# Binder mutations at the sheet face of a Micrococcaceae DUF402 domain-containing protein

Target sequence: MTGVDRPEISAGEFVVARNRKWDGAAHWTVPGFYLGADEYGHWVYQTAGAFVAKPGAAFLAESAAVLLIPFDAHWVATFYDKDQPDGTSLYVDIVTDIKWARLECGNRWEMTLIDMDLDVIVNNGRTWVDDEDEFAEHQIRYGYPAEVIRSMQSACDEVHRMVLAHGGPFDGRNLQWQARPNS

Starting minibinder (73 residues): MTIEELIEELKEIAKKVSGVSVDVEIKDGKIKITITDKDGTFIISFKVNDDNDIRIKQRIESIIIYLEYFFED

Structure prediction before any mutation:
């Protein structure tokens, strides 16, 4: 097992998720608070009305969600509350370079990643892989190494299979995590 | 940190940023935060009934982090 970052974070501590593109361009900042961990990874709660922003764009999250950040996988899963207006229940980003850091300002944590374009989406009970054309374009534009391309495709295929089968962390356990802040 | 303490932190970071203007208005238990940059204005308003409401705290912390990441000199 290589390079696993497993910080010790207390429940309720602030966590900001930051993604970037392969070229290092800054992307979304997405806030949340830490819930806990299970055998698959870290669970973070993202509130409805959370301020989500990047240079040139900002919005308030339309619904609450929980984020699963795995210990040893190339994806991050967002499980949306049933009130999500567009009917999305699950959005899995294929990523690399997941890293945790404690921020020096207060008791705040940062999770950073590189967004590798591919997504597995569940919307109104239908599951598909999204943004394959963007992934193909970025392979050329950014020059993704061949082993990275294969790793991202493999992670995407594995996630897609697990989601369709309701296996691994996609077995409904998210519902308990989604309910945690209201208990 | 309480919501009151986070608002003070927000006001402090607002003094250090460039390329963006941040105004905080507090009246009758309501907080209004106005963020203005070259692309426009974003206004966030909310009622504070509990100084420890984690959802409100996170909203304020998110704005602080956003300002620090993208606008702090």
């Amino acid at each position: 097992m290589t390079g696993v970052d497993r910080p010790e974070i207390s429940a309720g501590e602030f966590v900001v998720a930051r993604n970037r593109k392969w070229d290092g361009a800054a992307h979304w900042t997405v806030p949340g608070f830490y819930l806990g961990a299970d055998e698959y990874g870290h669970w973070v709660y993202q509130t409805a009305g959370a301020f989500v922003a990047k240079p040139g764009a900002a919005f308030l999250a339309e619904s609450a969600a929980v984020l699963l950040i795995p210990f040893d996988a190339h994806w991050v899963a967002t499980f949306y509350d049933k009130d999500q207006p567009d009917g999305t229940s699950l959005y899995v980003d294929i990523v690399t370079d997941i890293k945790w850091a404690r921020l020096e300002c207060g008791n705040r944590w940062e999770m950073t990643l590189i967004d590798m374009d591919l997504d597995v989406i569940v919307n109104n009970g239908r599951t598909w892989v999204d943004d394959e054309d963007e992934f193909a374009e970025h392979q050329i534009r950014y020059g993704y190494p061949a082993e990275v391309i294969r790793s991202m495709q493999s992670a995407c295929d594995e996630v897609h299979r697990m989601v369709l089968a309701h296996g691994g962390p996609f077995d409904g356990r998210n519902l308990q995590w989604q309910a945690r802040p209201n208990s | 940190m309480t919501i009151e303490e986070l608002i003070e932190e927000l006001k402090e970071i607002a003094k250090k940023v460039s390329g963006v203007s941040v105004d905080v208005e507090i009246k009758d238990g309501k907080i209004k935060i106005t963020i203005t940059d070259k692309d426009g204005t974003f206004i966030i308003s909310f009622k504070v009934n509990d100084d420890n409401d984690i959802r409100i705290k996170q909203r304020i912390e998110s704005i602080i982090i956003y300002l620090e990441y993208f606008f702090e000199d």

The site on this DUF402 domain-containing protein consisted mostly of strands, with a loop at Pro55 and Gly56. It presented aromatic residues (Phe14, Phe33, Tyr45, Phe51, Phe59), smaller side chains (including Val16, Pro31, Gly49, Ala58) and basic groups (Arg18, Lys54, Arg108). The binder covered it mainly with helix 2 and strands 2 and 3.

All structures and outcomes here were computed by structure prediction, and none was tested experimentally. Each step mutated the incumbent, the best design up to that point, and was compared with it. Mutations always refer to the binder.

## Helix 2 and the adjoining sheet

Step 1 introduced Asp39Met/Gln58Lys/Tyr66Phe, and the design ranked far worse. In the starting binder, loop residue Asp39 had grazed target Gly56. On helix 2, Gln58 had lain against target Phe14 and hydrogen-bonded to the Gly32 backbone, while Tyr66 had covered target Phe51, Ala53 and Lys54. The variant could not be placed reliably, leaving the cause unresolved, and the starting design was kept.

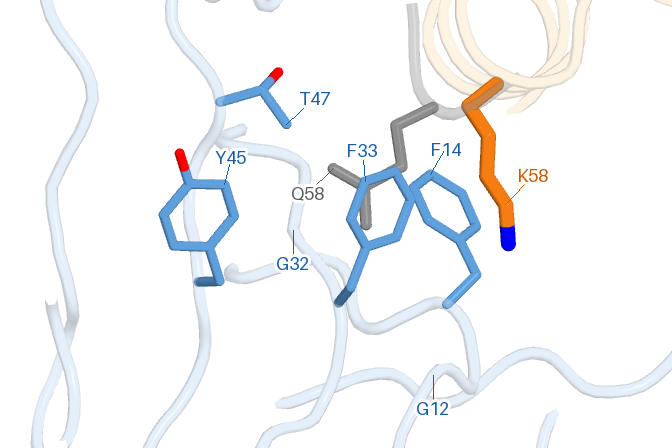
Gln58Lys near target Phe14, Gly32 and Phe33, with the old side chain gray, the new one orange and target residues blue. These views use one predicted model apiece and draw its polar contacts as dashes; the text goes by what most predictions agree on, which may be fewer bonds.

In step 2, Phe42Ile/Arg59Lys/Tyr66His made predicted binding much worse and was discarded. Binder Phe42, on strand 3, had rested on a hydrophobic patch of target Phe51, Ala58, Phe59 and Leu60, and binder Arg59 had hydrogen-bonded to the target Gly49 backbone. No dependable binding mode emerged. Isoleucine may have been too small for the patch, although the accompanying mutations prevented a firm assignment.

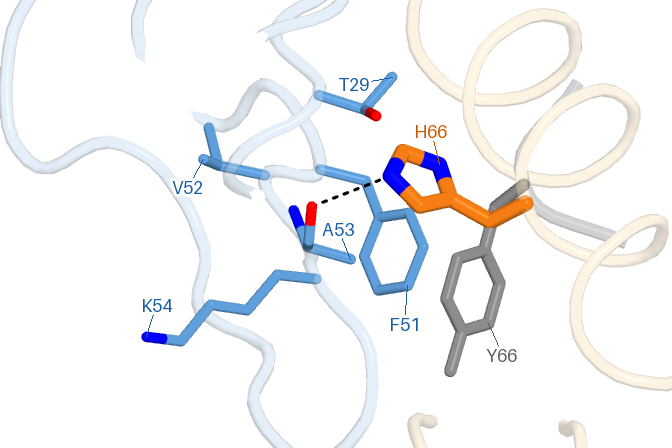
Tyr66His beside target Phe51, Ala53 and Lys54.

With Arg55Ile/Gln58Trp/Phe70Trp in step 3, the modelled interface deteriorated, and the starting design remained the incumbent. Binder Ile55 only brushed target Thr47 and lacked the arginine's hydrogen bond to target Asn182. Trp58 spread onto target Pro31 and Phe33 but gave up the Gly32 hydrogen bond. Trp70 held only target Pro55, whereas phenylalanine had also reached Ala26, Thr29 and Lys54. Binder Phe42 meanwhile left target Phe51, Phe59 and Leu60, suggesting that the bulky rings disturbed the seating of the binder.

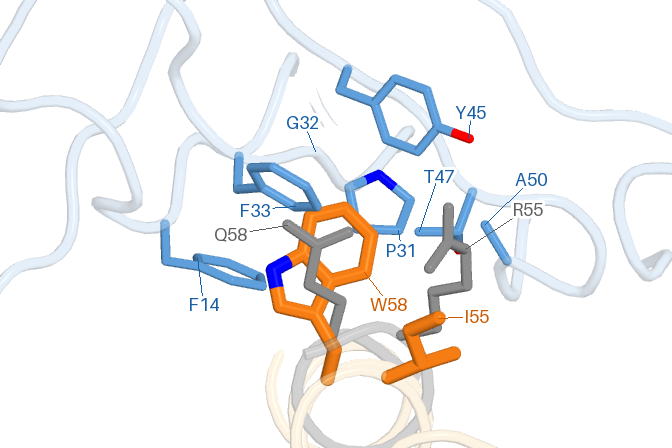
Gln58Trp and Arg55Ile with target Phe14, Pro31, Phe33 and Thr47.

Step 4 paired Arg55Tyr/Tyr66His. Predicted affinity increased, and this design became the incumbent. Binder Tyr55 kept target Thr47 and added Phe33 and Tyr45, an aromatic environment that plausibly suited a ring better than a flexible, charged chain. His66 retained the same partners as the tyrosine before it. Binder Ile65 gained target Arg108, while Glu9 lost its salt bridge to that residue. The new packing pointed to Tyr55, though neither mutation was tested alone.

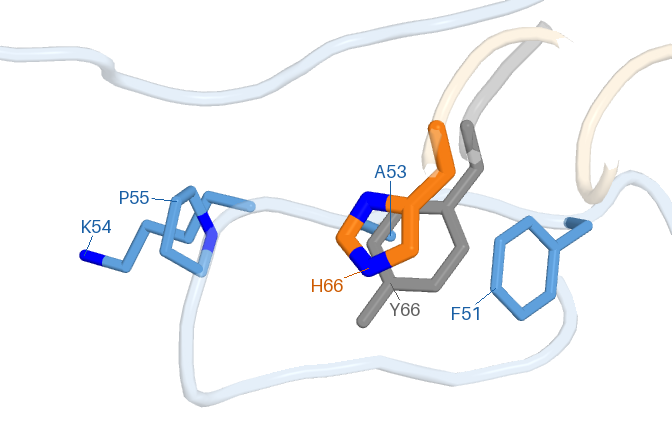
Tyr66His against target Phe51, Ala53, Lys54 and Pro55.

## The binder's strands and the ends of helix 2

The modelled interaction became stronger with Ile44Val/Asp51Glu in step 5, and both mutations were carried forward. On binder strand 3, the shorter Val44 stayed on target Phe51 but no longer reached Leu60. Binder loop position 51 had no persistent target partner as either acid. Elsewhere, binder Glu68 formed a salt bridge with target Arg18, Tyr69 moved from Arg18 onto target Ala26 and Pro55, and Tyr55 lost target Tyr45. The mutated residues' own contacts did not explain the gain; a small resettling of the binder may have contributed.

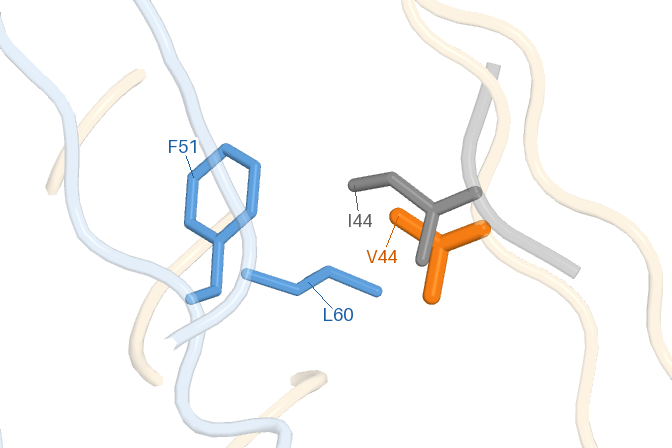
Ile44Val next to target Phe51 and Leu60.

In step 6, Arg59Lys/Tyr69Asp left predicted affinity essentially unchanged, so the incumbent stayed. Binder Lys59 only skimmed target Gly49 and Phe51, without the arginine's backbone hydrogen bond. Near the end of helix 2, Asp69 kept target Ala26 and exchanged packing on Pro55 for salt bridges to Arg18 and Arg20. Exposed ion pairs compete with water, and these may merely have offset what was lost.

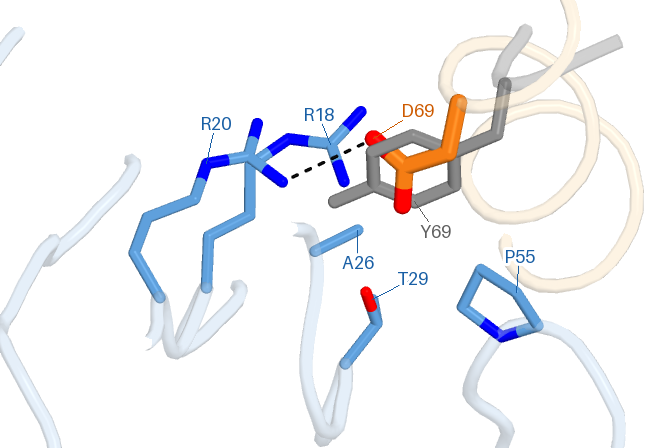
Tyr69Asp among target Arg18, Arg20, Ala26 and Pro55.

Phe42Ile/Glu61Leu, tried in step 7, ranked far worse and was dropped. Binder Glu61, in the middle of helix 2, had lain against target Phe14, where leucine might seem a reasonable partner. The prediction nevertheless failed to settle on an arrangement. As in step 2, the ring covering the target's Phe51 patch had been removed.

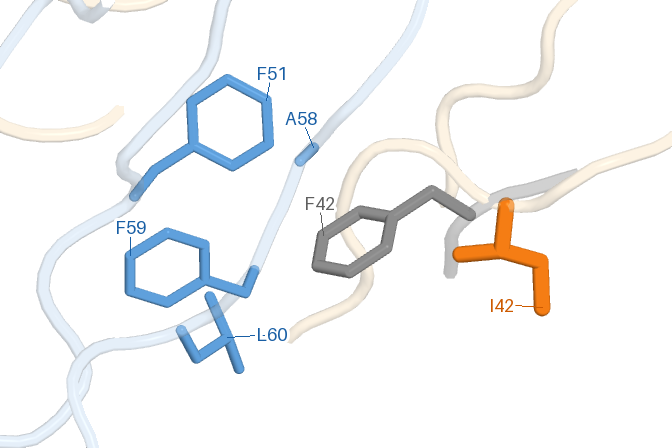
Phe42Ile with target Phe51, Ala58, Phe59 and Leu60, the variant overlaid on the earlier design's pose.

Step 8 combined Asp37Leu/Phe42Ile/His66Met; the modelled interface deteriorated sharply, and the variant was rejected. The binder shifted on the target. Leu37, on strand 2, reached target Ala58, whereas the aspartate had only grazed Gly56. Ile42 kept part of its patch but lost target Phe59, and Met66 traded target Lys54 for Thr29 and Pro31. Binder Tyr55 also came away from target Phe33. The new hydrophobic contacts apparently did not compensate for the displaced aromatic packing.

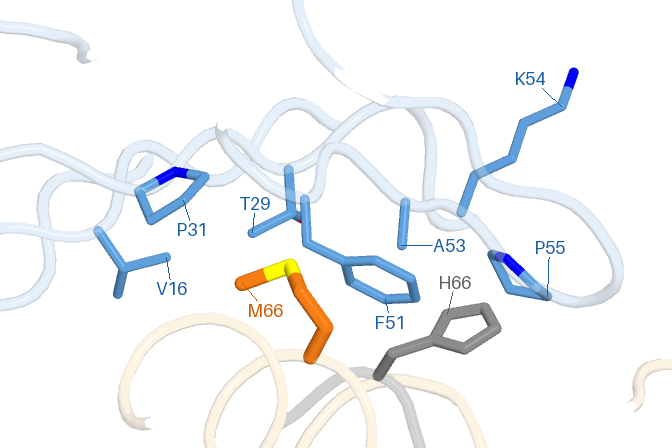
His66Met with target Thr29, Pro31, Phe51, Ala53 and Lys54.

For Ile65Phe/Tyr69Asp in step 9, predicted affinity fell steeply, and the incumbent was retained. Binder Ile65 had rested on target Arg108; the phenylalanine instead met Phe14, Val16 and Leu103, with a backbone hydrogen bond to Arg18. Asp69 again paired with target Arg18 and Arg20. Binder Glu61 gained a salt bridge to target Arg108 as Glu68 lost one. These seemingly favorable contacts did not account for the decline. Because Asp69 had been tolerated in step 6, the larger ring at position 65 was the likelier cause.

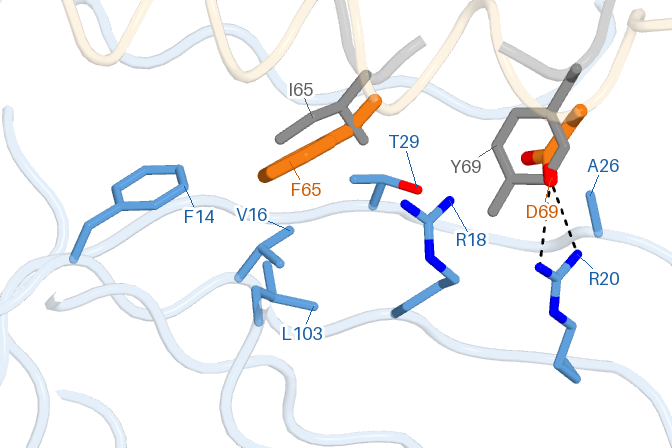
Ile65Phe and Tyr69Asp with target Phe14, Val16, Arg18, Arg20 and Leu103.

Step 10, Asp37Asn/Phe42Met, was predicted to bind far worse and was not kept. Binder Asp37 had been only marginally in contact with target Gly56, whereas Phe42 had spanned the hydrophobic patch. The complex was too uncertain to show new contacts. Methionine is nonpolar but flexible, so the result was consistent with a preference for a flat, rigid ring at position 42.

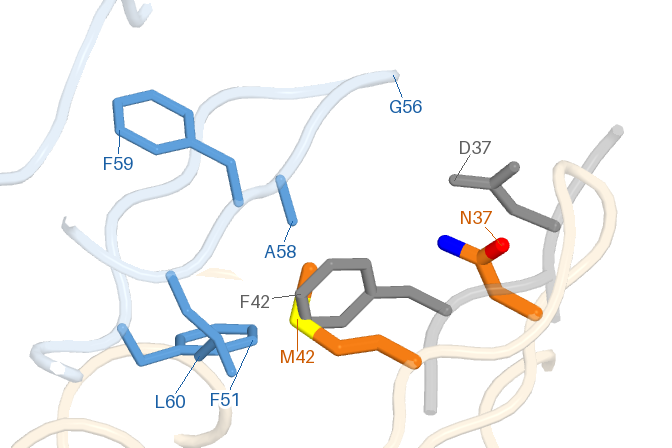
Phe42Met and Asp37Asn near target Phe51, Gly56, Ala58, Phe59 and Leu60.

## The middle of helix 2 and its neighbors

Step 11 introduced Gln58Ala/Arg59Lys/Ser62Ala, which improved the modelled interface and became the incumbent. Binder Ala58 kept target Phe14 and Phe33 while losing Pro31 and the hydrogen bond to Gly32. Lys59 preserved the hydrogen bond to the target Gly49 backbone, and Ala62 sat on target Pro31 and Phe51 as serine had. Binder Tyr69 gained a hydrogen bond to target Arg18. Alanine favors helices and brings no polar side-chain group to bury, which may have suited this closely packed surface. The three contributions were not separated.

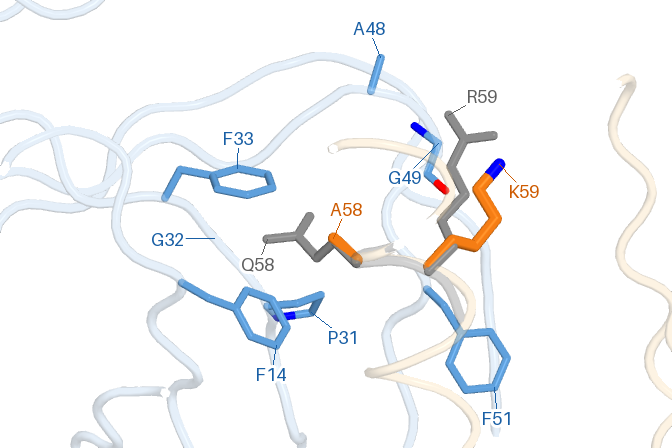
Gln58Ala and Arg59Lys with target Phe14, Gly32, Phe33 and Gly49.

In step 12, Phe42Ile/Glu61Leu/Ile65Phe greatly weakened the modelled interaction and was discarded. In the incumbent, binder Glu61 lay on target Phe14, and Ile65 on target Val16 and Arg108. No reliable placement was found for the variant, so added hydrophobic surface on the helix did not appear to make up for losing the strand 3 ring.

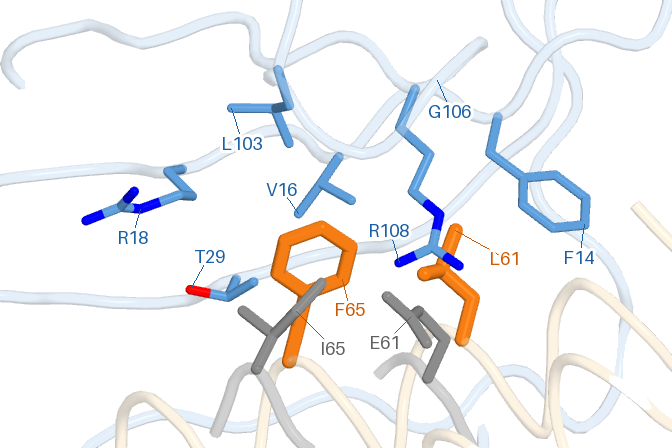
Ile65Phe and Glu61Leu near target Phe14, Val16, Leu103 and Arg108.

Step 13 applied Phe42Ile/Glu61Leu to the same incumbent, and it ranked far worse, as it had in step 7. The binding mode was again undefined, and the pair was set aside. Neither keeping binder Ile65 nor having the step 11 mutations restored it.

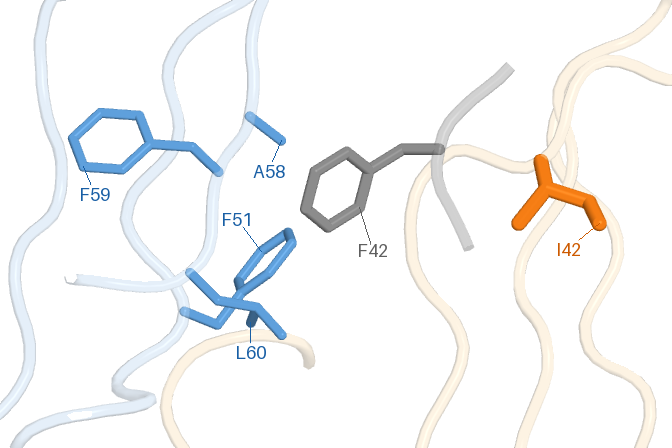
Phe42Ile over target Phe51, Ala58, Phe59 and Leu60.

Predicted affinity also dropped heavily with Phe42Ile/Ile65Phe in step 14, leaving the incumbent in place. Binder Glu61 was intact, yet the complex remained uncertain, so Glu61Leu was not needed for such a loss. Both mutations had appeared separately in poorly ranked designs, and either could have contributed.

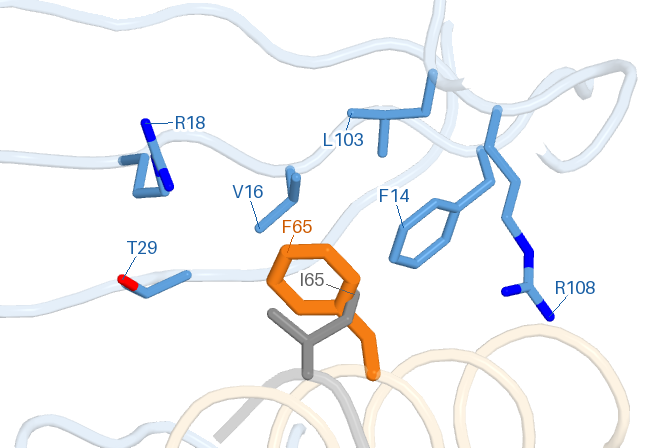
Ile65Phe beside target Phe14, Val16, Arg18 and Arg108.

## The aromatic positions on helix 2 and strand 3

His66Ser/Tyr69Asp, in step 15, caused a large deterioration of the modelled interface and was rejected. Binder His66 had covered target Phe51, Ala53 and Lys54, while Tyr69 had packed on target Ala26 and Pro55 and hydrogen-bonded to Arg18. The variant had no trustworthy pose. Replacing rings on successive helical turns with short polar groups probably removed too much packing surface.

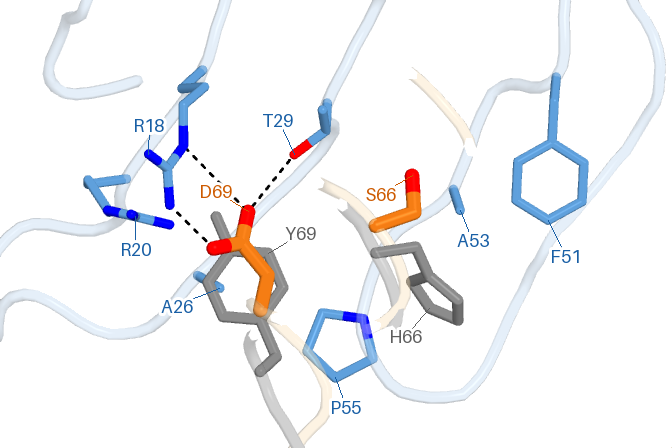
Tyr69Asp and His66Ser with target Arg18, Ala26, Phe51, Ala53 and Pro55.

Step 16 tested Phe42Ile/Glu61Leu/Asp73Glu, which was predicted to bind much worse and was not adopted. The binder's terminal Asp73 had made no lasting target contact, and lengthening it did not rescue the other two mutations. As in steps 7 and 13, no clear docking arrangement emerged.

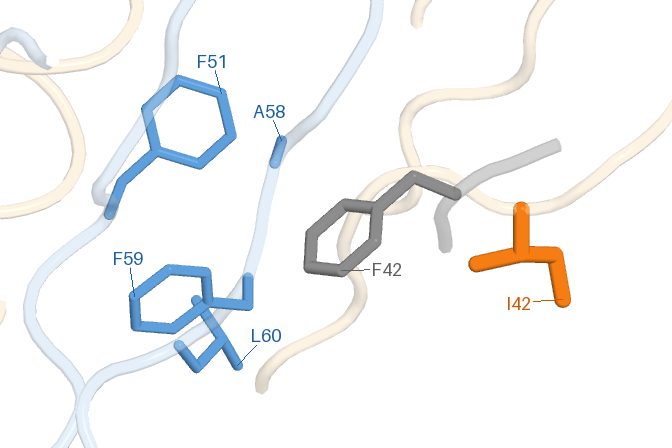
Phe42Ile facing target Phe51, Ala58, Phe59 and Leu60.

With Asp37Pro/Tyr55His/Tyr69Asp in step 17, the modelled interaction became far weaker, and the incumbent stood. The new contacts could not be established. Proline may have distorted binder strand 2, histidine offered less nonpolar surface than tyrosine to target Phe33 and Thr47, and Asp69 removed the ring that had rested on target Pro55. Their effects could not be distinguished.

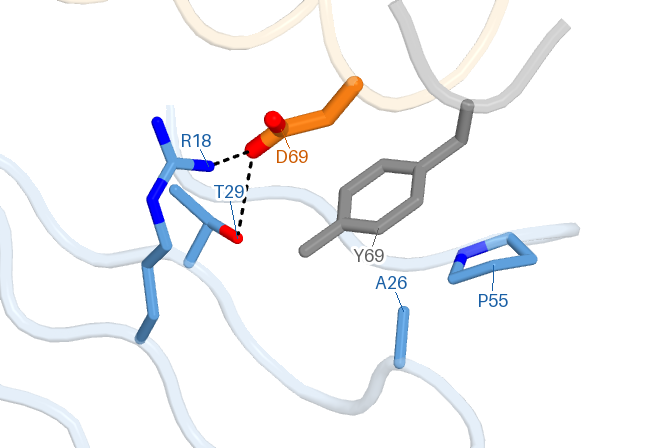
Tyr69Asp near target Arg18, Ala26, Thr29 and Pro55.

## The resulting interface

The best design was that of step 11, carrying Ile44Val/Asp51Glu/Arg55Tyr/Gln58Ala/Arg59Lys/Ser62Ala/Tyr66His. It ranked far better than the starting binder, and its interface was predicted with confidence.

Final sequence: MTIEELIEELKEIAKKVSGVSVDVEIKDGKIKITITDKDGTFIVSFKVNDENDIYIKAKIEAIIIHLEYFFED

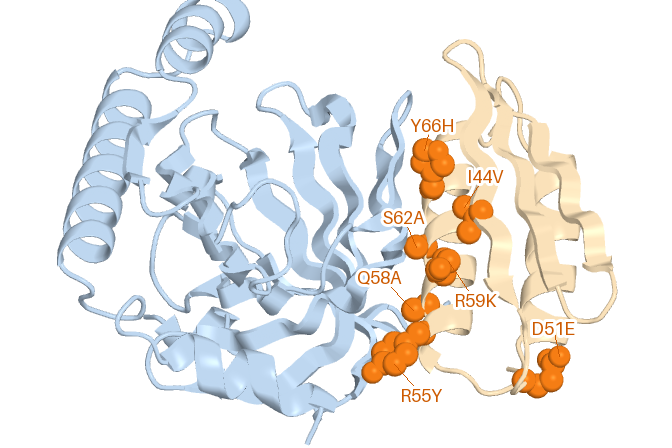
The whole final complex, with the target pale blue, the binder pale orange and side chains that differ from the start as orange spheres.

The predictions favored a binder that enclosed target Phe51 with both sheet and helix, using Ile35, Phe42, Val44, Ala62, Ile63 and His66. Phenylalanine at binder position 42, which also covered target Ala58, Phe59 and Leu60, gave the most consistent signal: every design with isoleucine or methionine there ranked far worse, although that position was never mutated alone.

Along binder helix 2, the predictions favored tyrosine at 55 against target Phe33 and Thr47, alanines at 58 and 62 over the target's Phe14, Phe33 and Pro31 surface, and lysine or arginine at 59 to reach the Gly49 backbone. Histidine or tyrosine at 66 fitted target Phe51, Ala53 and Lys54, with binder Tyr69 and Phe70 resting on target Pro55. Binder Glu61 and Ile65 were best left in place, though Glu61 was only ever changed together with Phe42.

Besides losing Phe42, the changes to avoid, all judged in combinations, were lysine or tryptophan at 58, phenylalanine at 65, and isoleucine or histidine at 55. Aspartate at 69 gave no predicted advantage despite its salt bridges. Overall, the predictions favored small side chains at 58 and 62 in the middle of the helix's contact face, with aromatic rings on either side.